The binder covers a mostly helical surface of a bromodomain-containing protein, where exposed leucine, isoleucine and tyrosine side chains lie among charged residues. It is an antibody Fv, and every structure and ranking here is a prediction drawn from a modelled interface, with nothing measured.

Target: MEPVWIQEAKQLAEKIRPILNALRSHILAGPFQKPVTVDEAPDYYDIIVFPIDLSTMWERLKSNYYVTKSLFIADMMRMFHNCRTYNQQDSYLYRSANTLERYFINKMKEADLWP

Starting Fv: VH: EVQLQESGPSLVKPSQTLSLTCSVTGDSITDDMWSWIRKFPGNKLEYMGYIAGDDDEVYHPSLKSRISITRDTSKNQYYLQLNSVTTEDTATYYCARSLGDYWGQGTSVTVSS VL: DIVLTQSPATLSVTPGDSVSLSCRASQSIRRLLHWYQQKSHESPRLLIKYAKTSVSGIPSRFSGSGSGTDFTLSINSVETEDFGMYFCQQVFKSLSTFGGGTKLEIK

Folding the sequences together gives this model.
Amino acid sequence: MEPVWIQEAKQLAEKIRPILNALRSHILAGPFQKPVTVDEAPDYYDIIVFPIDLSTMWERLKSNYYVTKSLFIADMMRMFHNCRTYNQQDSYLYRSANTLERYFINKMKEADLWP
Amino acid sequence: EVQLQESGPSLVKPSQTLSLTCSVTGDSITDDMWSWIRKFPGNKLEYMGYIAGDDDEVYHPSLKSRISITRDTSKNQYYLQLNSVTTEDTATYYCARSLGDYWGQGTSVTVSS
Amino acid sequence: DIVLTQSPATLSVTPGDSVSLSCRASQSIRRLLHWYQQKSHESPRLLIKYAKTSVSGIPSRFSGSGSGTDFTLSINSVETEDFGMYFCQQVFKSLSTFGGGTKLEIK
């Protein structure tokens, strides 16, 4: 017999999965799909202490890490914040993070998961 | 499926304003970046700018004084306005989602007296 | 200003040949580069996004490689429908720029 909190985490995961898939399939999401490599950005991990990306969130979803919506929101919002911290305001990536953040919030509102 | 369609005049006189419309189906214009790109005679592409959510706008510096990109979410359309055109603005104009995963079919605009 | 230099300007080939098209950036753009095909009287079509990622529905004979400043689009065994213009585009700065293009034409 599964504990109630595991059952609730699985129910939440069914609501989150289509949202995370929508983000992963968005054309602007390419730079966020996998961890940033040192070859791409040699100083990235000097600046970004708590990295996160869409593939890591996907693994967390599969392992029932997201026992509350707040954990999922925190990871996703941190991904966008990291992007705006590392990149200059005039970069495409900085602007992409703003657009993807709006897209994410709208998807969460449609699922009654926002705020 | 996402589709984009340009519409507007094919001939504009110098010093006038070029106004184009992009009609979008299959996607909401509030959920992405929406671009205008033009192709000059000679196969040179120029990224003119985009509009995104919360009216975030980026314009080519050479056009900044005379370009405007706007949208009407109720019609799911966005617009290009280019003021004070010259013959150097003769081009095929495209609308595109983001930086180009979907393009309109293009509209040829000639600037001539 | 990020300048993209494509070479060669024109590439004449026979169907079945394998080819490589070059795009060089004036500064590092990481992997933030797209490749497009534009055939006569058509709109550009996205082939490769973010230097190496294939776009759904694009034939597997198209592949991309490179990062930083040097990028390559490879076409393995060119087909008759592949002739046309090819453009690279940087998506590193919010103001995007395109390369000058490579014309792939029948020999």

Binder residues carry H: or L: for the heavy or light chain, target residues have no prefix, and numbering is sequential along each chain. At the start, H:Met33, H:Leu99 and L:Val91 gather around Tyr92, the CDR-L3 backbone hydrogen-bonds to Asp90 and Tyr92, and salt bridges reach Glu40, Asp90, Arg95 and Arg102. Each round edits the template, meaning the best design so far.

Round 1 makes L:Tyr50Met in CDR-L2 and ranks about level with the template. Tyrosine lies against Gly30 and Pro31 and hydrogen-bonds to the Ile27 backbone, while methionine finds no lasting contact. Those ring contacts apparently add little, and the template stays as it is.

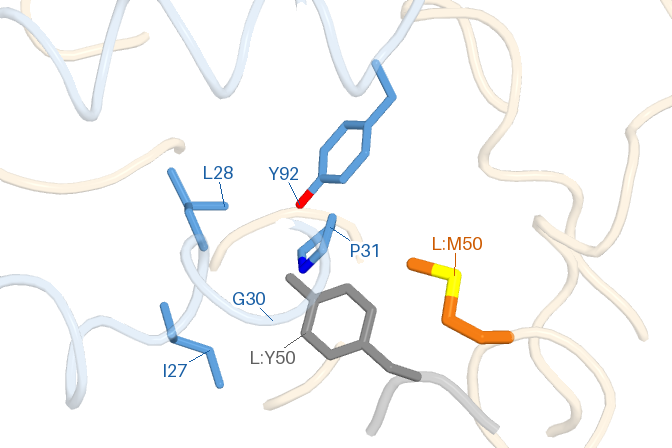
L:Tyr50Met near Ile27, Gly30 and Pro31, with the old side chain gray, the new one orange and target residues blue. Dashes in these pictures mark polar contacts in a single prediction; the description keeps to bonds found in a majority of the models.

Round 2, L:Phe92Leu in CDR-L3, ranks higher and becomes the template. Both residues make the same backbone hydrogen bond with Tyr92. Elsewhere, H:Met33 leaves Arg95 and Ser96 and L:Tyr50 loses its bond to Ile27, so the contacts do not explain the gain.

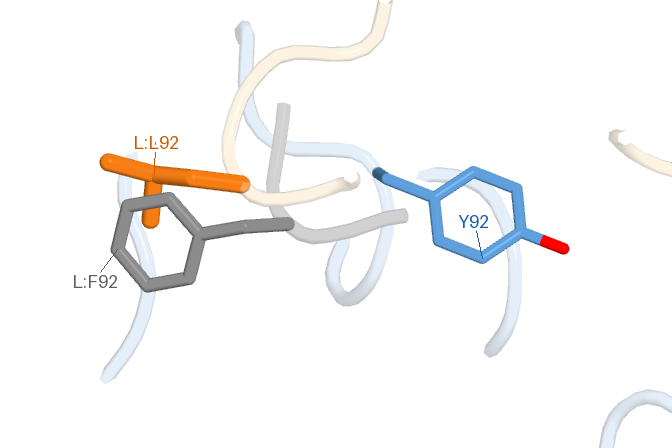
L:Phe92Leu beside the target's Tyr92.

In round 3, L:Val91Leu in CDR-L3 ranks far lower and is dropped. Valine now only grazes Tyr92, whereas the longer leucine packs against it. Across the interface, H:Asp31 trades its backbone bond to His26 for a bond to Asn106. The extra bulk may shift how the Fv sits in this template.

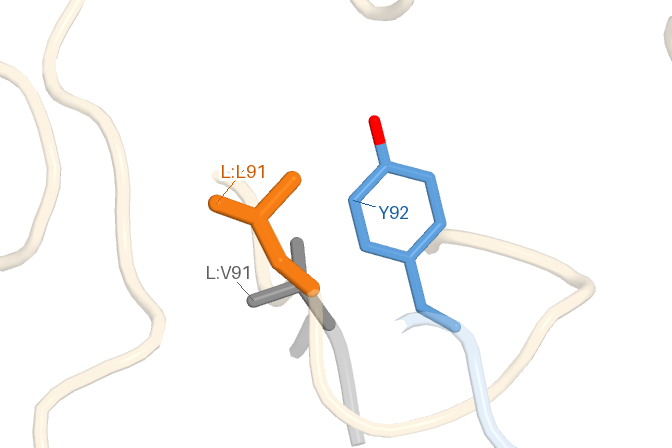
L:Val91Leu next to Tyr92.

Round 4 combines H:Asp54Tyr + H:Leu99Tyr + L:Val91Ala, and the design ranks far lower. In CDR-H2, H:Tyr54 still touches Arg102 and bonds to Asn106, but cannot keep aspartate's salt bridge. In CDR-H3, H:Tyr99 packs against Ile27 instead of Tyr92, which it now holds through a backbone bond, while L:Ala91 rests on Tyr92. The bridge from L:Lys93 to Asp90 also goes. Losing both charge pairs is a plausible cause, though no single edit can be blamed.

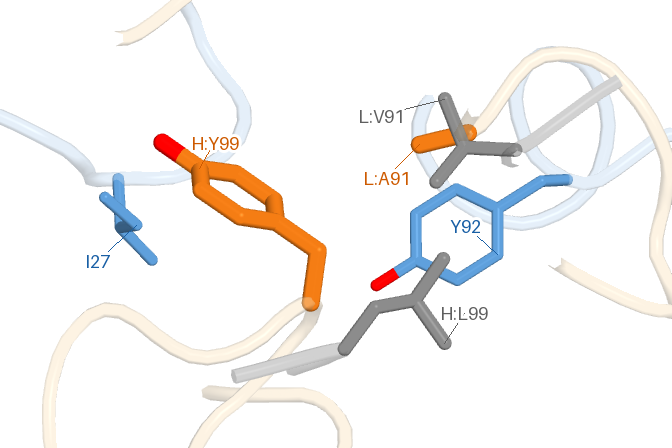
H:Leu99Tyr + L:Val91Ala with Ile27 and Tyr92.

With H:Ser98Asn in CDR-H3, round 5 ranks lower. Serine just brushes Ile27, Leu28 and Tyr92. Asparagine presses on Ile27 and Leu28, but H:Met33 moves from Leu28 and Thr99 to Arg95 and Ser96, and H:Asp31 loses its bond to His26. The larger side chain seems to gain contact at its neighbours' expense.

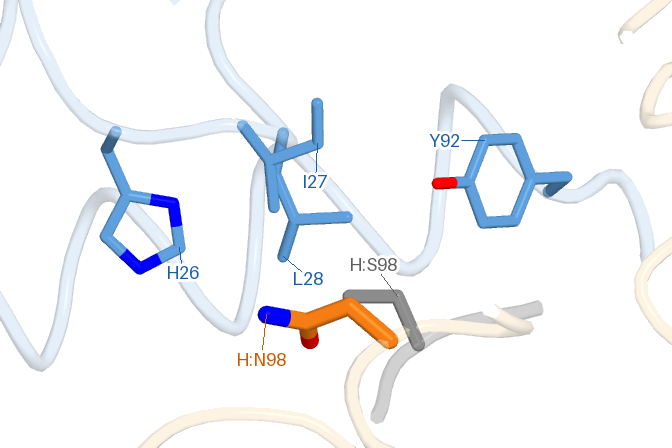
H:Ser98Asn among His26, Ile27, Leu28 and Tyr92.

Round 6 puts L:Lys93Leu into CDR-L3 and ranks far lower. Lysine forms a salt bridge with Asp90, while the uncharged leucine merely skims Tyr92. New heavy-chain packing around Arg95 does not compensate, which suggests that the charge pair matters.

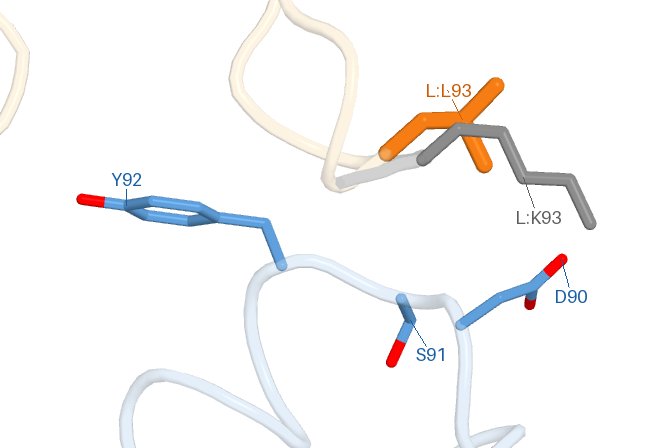
L:Lys93Leu near Asp90, Ser91 and Tyr92.

Round 7, L:Arg31Lys in CDR-L1, ranks lower. Arginine both lies against Glu40 and forms a salt bridge with it, but lysine holds no stable contact despite having the same charge. Arginine's longer reach and broad guanidinium group probably suit this gap.

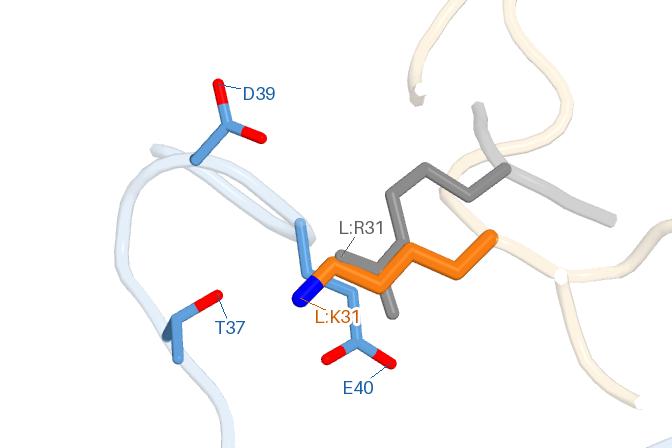
L:Arg31Lys with Thr37, Asp39 and Glu40.

In round 8 the edit is L:Lys93His, which ranks far lower. Like leucine, histidine gives up the Asp90 bridge for a faint touch on Tyr92, and here the H:Asp31 bond to His26 goes too. Histidine is shorter than lysine and mostly neutral, so both replacements point to a need for a long, positive side chain.

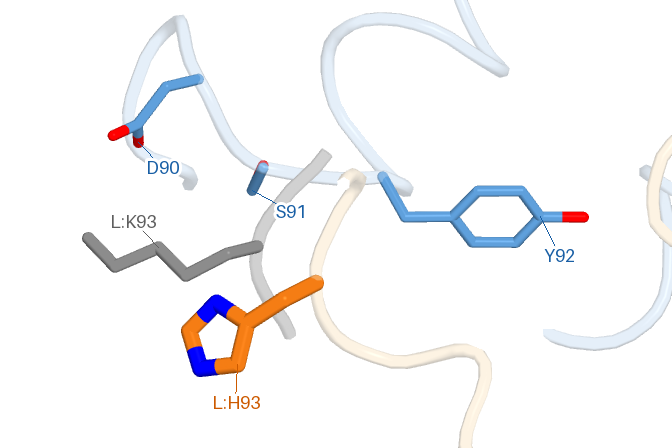
L:Lys93His near Asp90, Ser91 and Tyr92.

Round 9 tries H:Tyr50Phe in CDR-H2, and it ranks lower. Tyrosine's light touch on Arg95 becomes firmer packing with phenylalanine, and L:Ser94 gains hydrogen bonds to Arg95 and the Ser91 backbone. These gains do not explain the drop, though removing a hydroxyl beside a charged group may carry a cost.

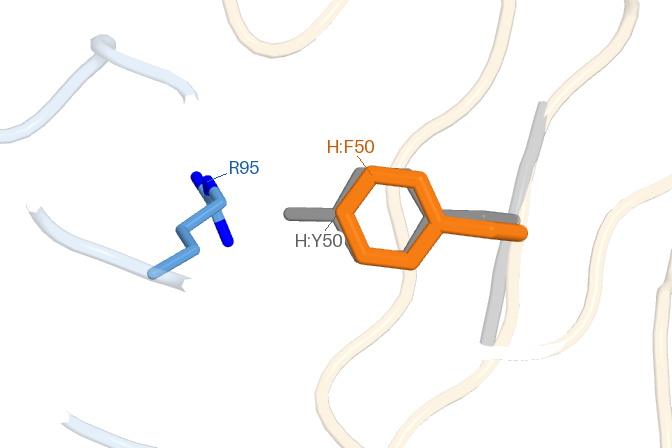
H:Tyr50Phe beside Arg95.

L:Leu92Gly, in round 10, ranks far lower. The backbone hydrogen bond with Tyr92 disappears, L:Arg30 lets go of Asn87, L:Leu32 leaves Leu93, and H:Asp31 loses His26. Glycine has the backbone atoms for that bond, but its flexibility probably lets CDR-L3 slip out of the shape that presents them.

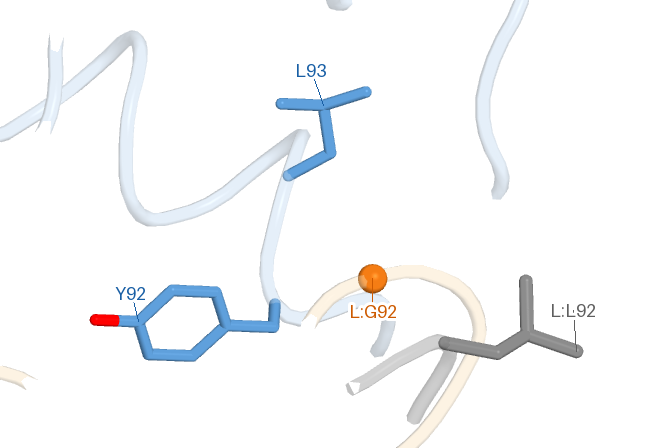
L:Leu92Gly with the target's Tyr92 and Leu93.

Round 11 makes L:Ser94Ala in CDR-L3, which ranks higher and joins L:Phe92Leu in the template. Alanine keeps the backbone-to-backbone bond with Asp90 and gives up serine's side-chain bond to that backbone. Meanwhile H:Tyr50 gains a hydrogen bond to Arg95. The serine hydroxyl looks dispensable, and the new bond may account for the gain.

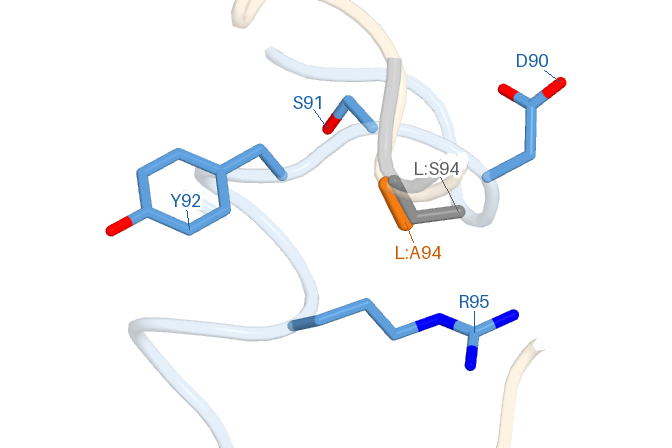
L:Ser94Ala among Asp90, Ser91, Tyr92 and Arg95.

Round 12, H:Met33Tyr + H:Gly53Tyr + L:Lys93Leu, ranks far lower. The complex cannot be placed reliably, so there are no new contacts to read. In the template, H:Met33 of CDR-H1 lies against Leu28, Tyr92 and Thr99, and H:Gly53 of CDR-H2 sits just at Arg102. Large rings may crowd these sites, but removing the lysine that pairs with Asp90 is already costly alone.

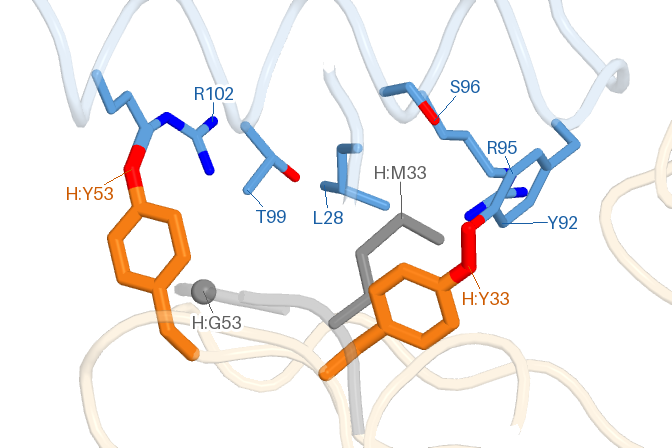
H:Met33Tyr + H:Gly53Tyr with Leu28, Tyr92, Thr99 and Arg102.

Round 13 brings H:Ser98Asn to the updated template, where it again ranks lower. Asparagine once more packs against Ile27 and Leu28, while H:Met33 loses Leu28 and Thr99 and H:Asp31 loses His26. The repeated pattern strengthens the case for a small residue here.

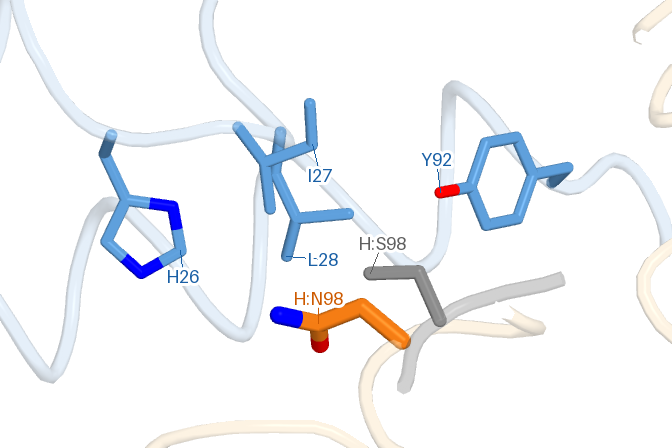
H:Ser98Asn beside His26, Ile27, Leu28 and Tyr92.

In round 14, H:Asp31Leu + H:Asp56Arg + H:Asp101Gln ranks far lower. No trustworthy arrangement emerges, leaving only the old contacts as clues. H:Asp31 in CDR-H1 meets His26 and Tyr103, H:Asp56 in CDR-H2 pairs with Arg95, and H:Asp101 in CDR-H3 touches Ile27. An arginine facing Arg95 would be expected to repel it, but that effect cannot be separated from the other edits.

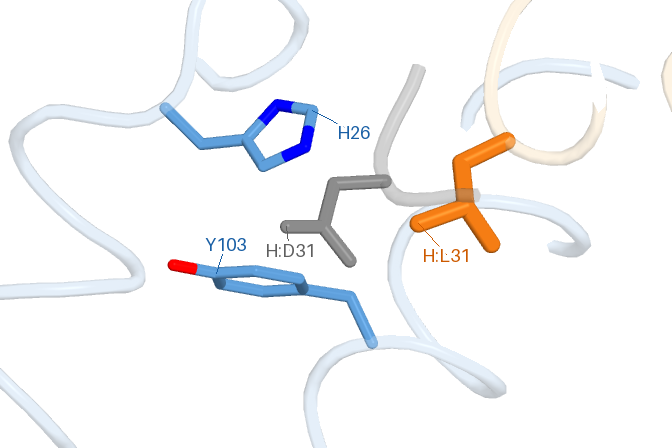
H:Asp31Leu with His26 and Tyr103.

Round 15 combines H:Asp32Asn + H:Leu99Pro + L:Val91Leu and ranks higher, so all three enter the template. In CDR-H1, aspartate's hydrogen bond to His26 gives way to asparagine's loose contact with His26, Ile27, Leu28 and Thr99. H:Pro99 touches Tyr92 only lightly where leucine packed against it, and L:Leu91 takes up packing there.

Since L:Val91Leu alone ranks far lower in round 3, its effect appears to depend on its surroundings. Perhaps the compact proline makes room for it at Tyr92. That remains an inference, because H:Asn32 and L:Ala94 also differ from that earlier design.

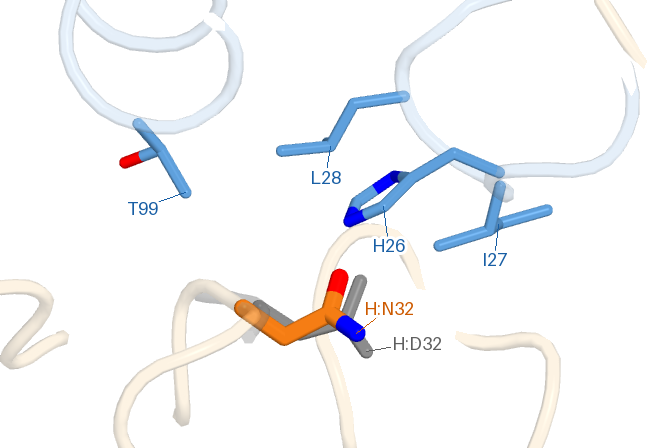
H:Asp32Asn among His26, Ile27, Leu28 and Thr99.

Round 16, L:Leu92Tyr, leaves the ranking essentially unchanged and is not kept. The backbone bond with Tyr92 survives, although H:Ala52 loses a backbone bond to Arg102. A ring is evidently tolerated here, so size alone is unlikely to explain leucine's earlier edge over phenylalanine.

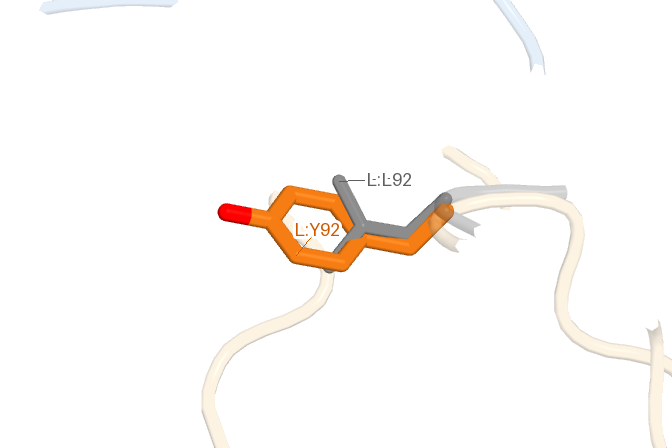
L:Leu92Tyr, with no target residue near enough to be drawn.

With H:Asn32Gln, round 17 ranks about even, and the template stands. The longer glutamine restores a hydrogen bond to His26 without a clear benefit, suggesting that this bond counts for little.

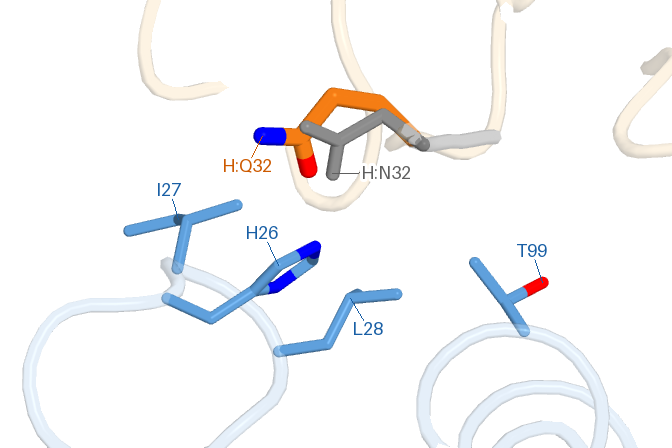
H:Asn32Gln near His26, Ile27, Leu28 and Thr99.

The best design overall is the template from round 15. It carries H:Asp32Asn + H:Leu99Pro + L:Val91Leu + L:Phe92Leu + L:Ser94Ala, ranks far higher than the start, and has a confidently predicted interface.

Final Fv: VH: EVQLQESGPSLVKPSQTLSLTCSVTGDSITDNMWSWIRKFPGNKLEYMGYIAGDDDEVYHPSLKSRISITRDTSKNQYYLQLNSVTTEDTATYYCARSPGDYWGQGTSVTVSS VL: DIVLTQSPATLSVTPGDSVSLSCRASQSIRRLLHWYQQKSHESPRLLIKYAKTSVSGIPSRFSGSGSGTDFTLSINSVETEDFGMYFCQQLLKALSTFGGGTKLEIK

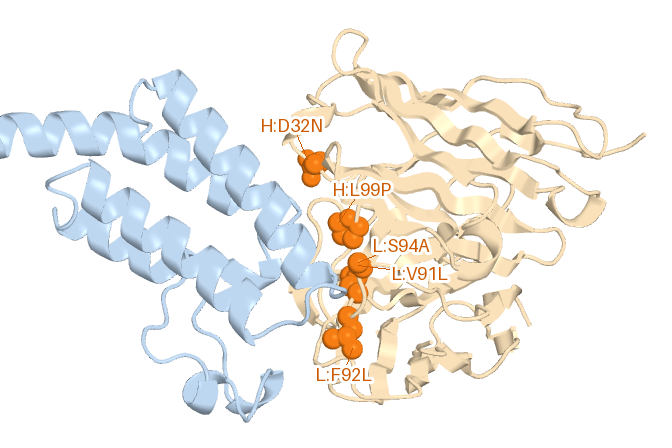
The whole final complex, with the target pale blue, the binder pale orange and side chains that differ from the start as orange spheres.

Against this target, the predictions favor a CDR-L3 whose backbone pairs with Asp90 and Tyr92. That goes with leucine or tyrosine at L:92, lysine at L:93 for the Asp90 salt bridge, and alanine over serine at L:94. Among the other polar contacts, they favor arginine at L:31 for Glu40 and tyrosine at H:50 for Arg95. The best design also keeps H:Asp56 opposite Arg95 and H:Met33 against Leu28, Tyr92 and Thr99, though neither is edited alone.

Nonpolar packing around Tyr92 seems best chosen as a set, since L:Leu91 is favored only in the design that also brings in H:Pro99 and H:Asn32. The predictions argue against glycine at L:92, a neutral residue at L:93, lysine at L:31, and enlarging H:Ser98 to asparagine, whose added contacts come with the loss of existing ones.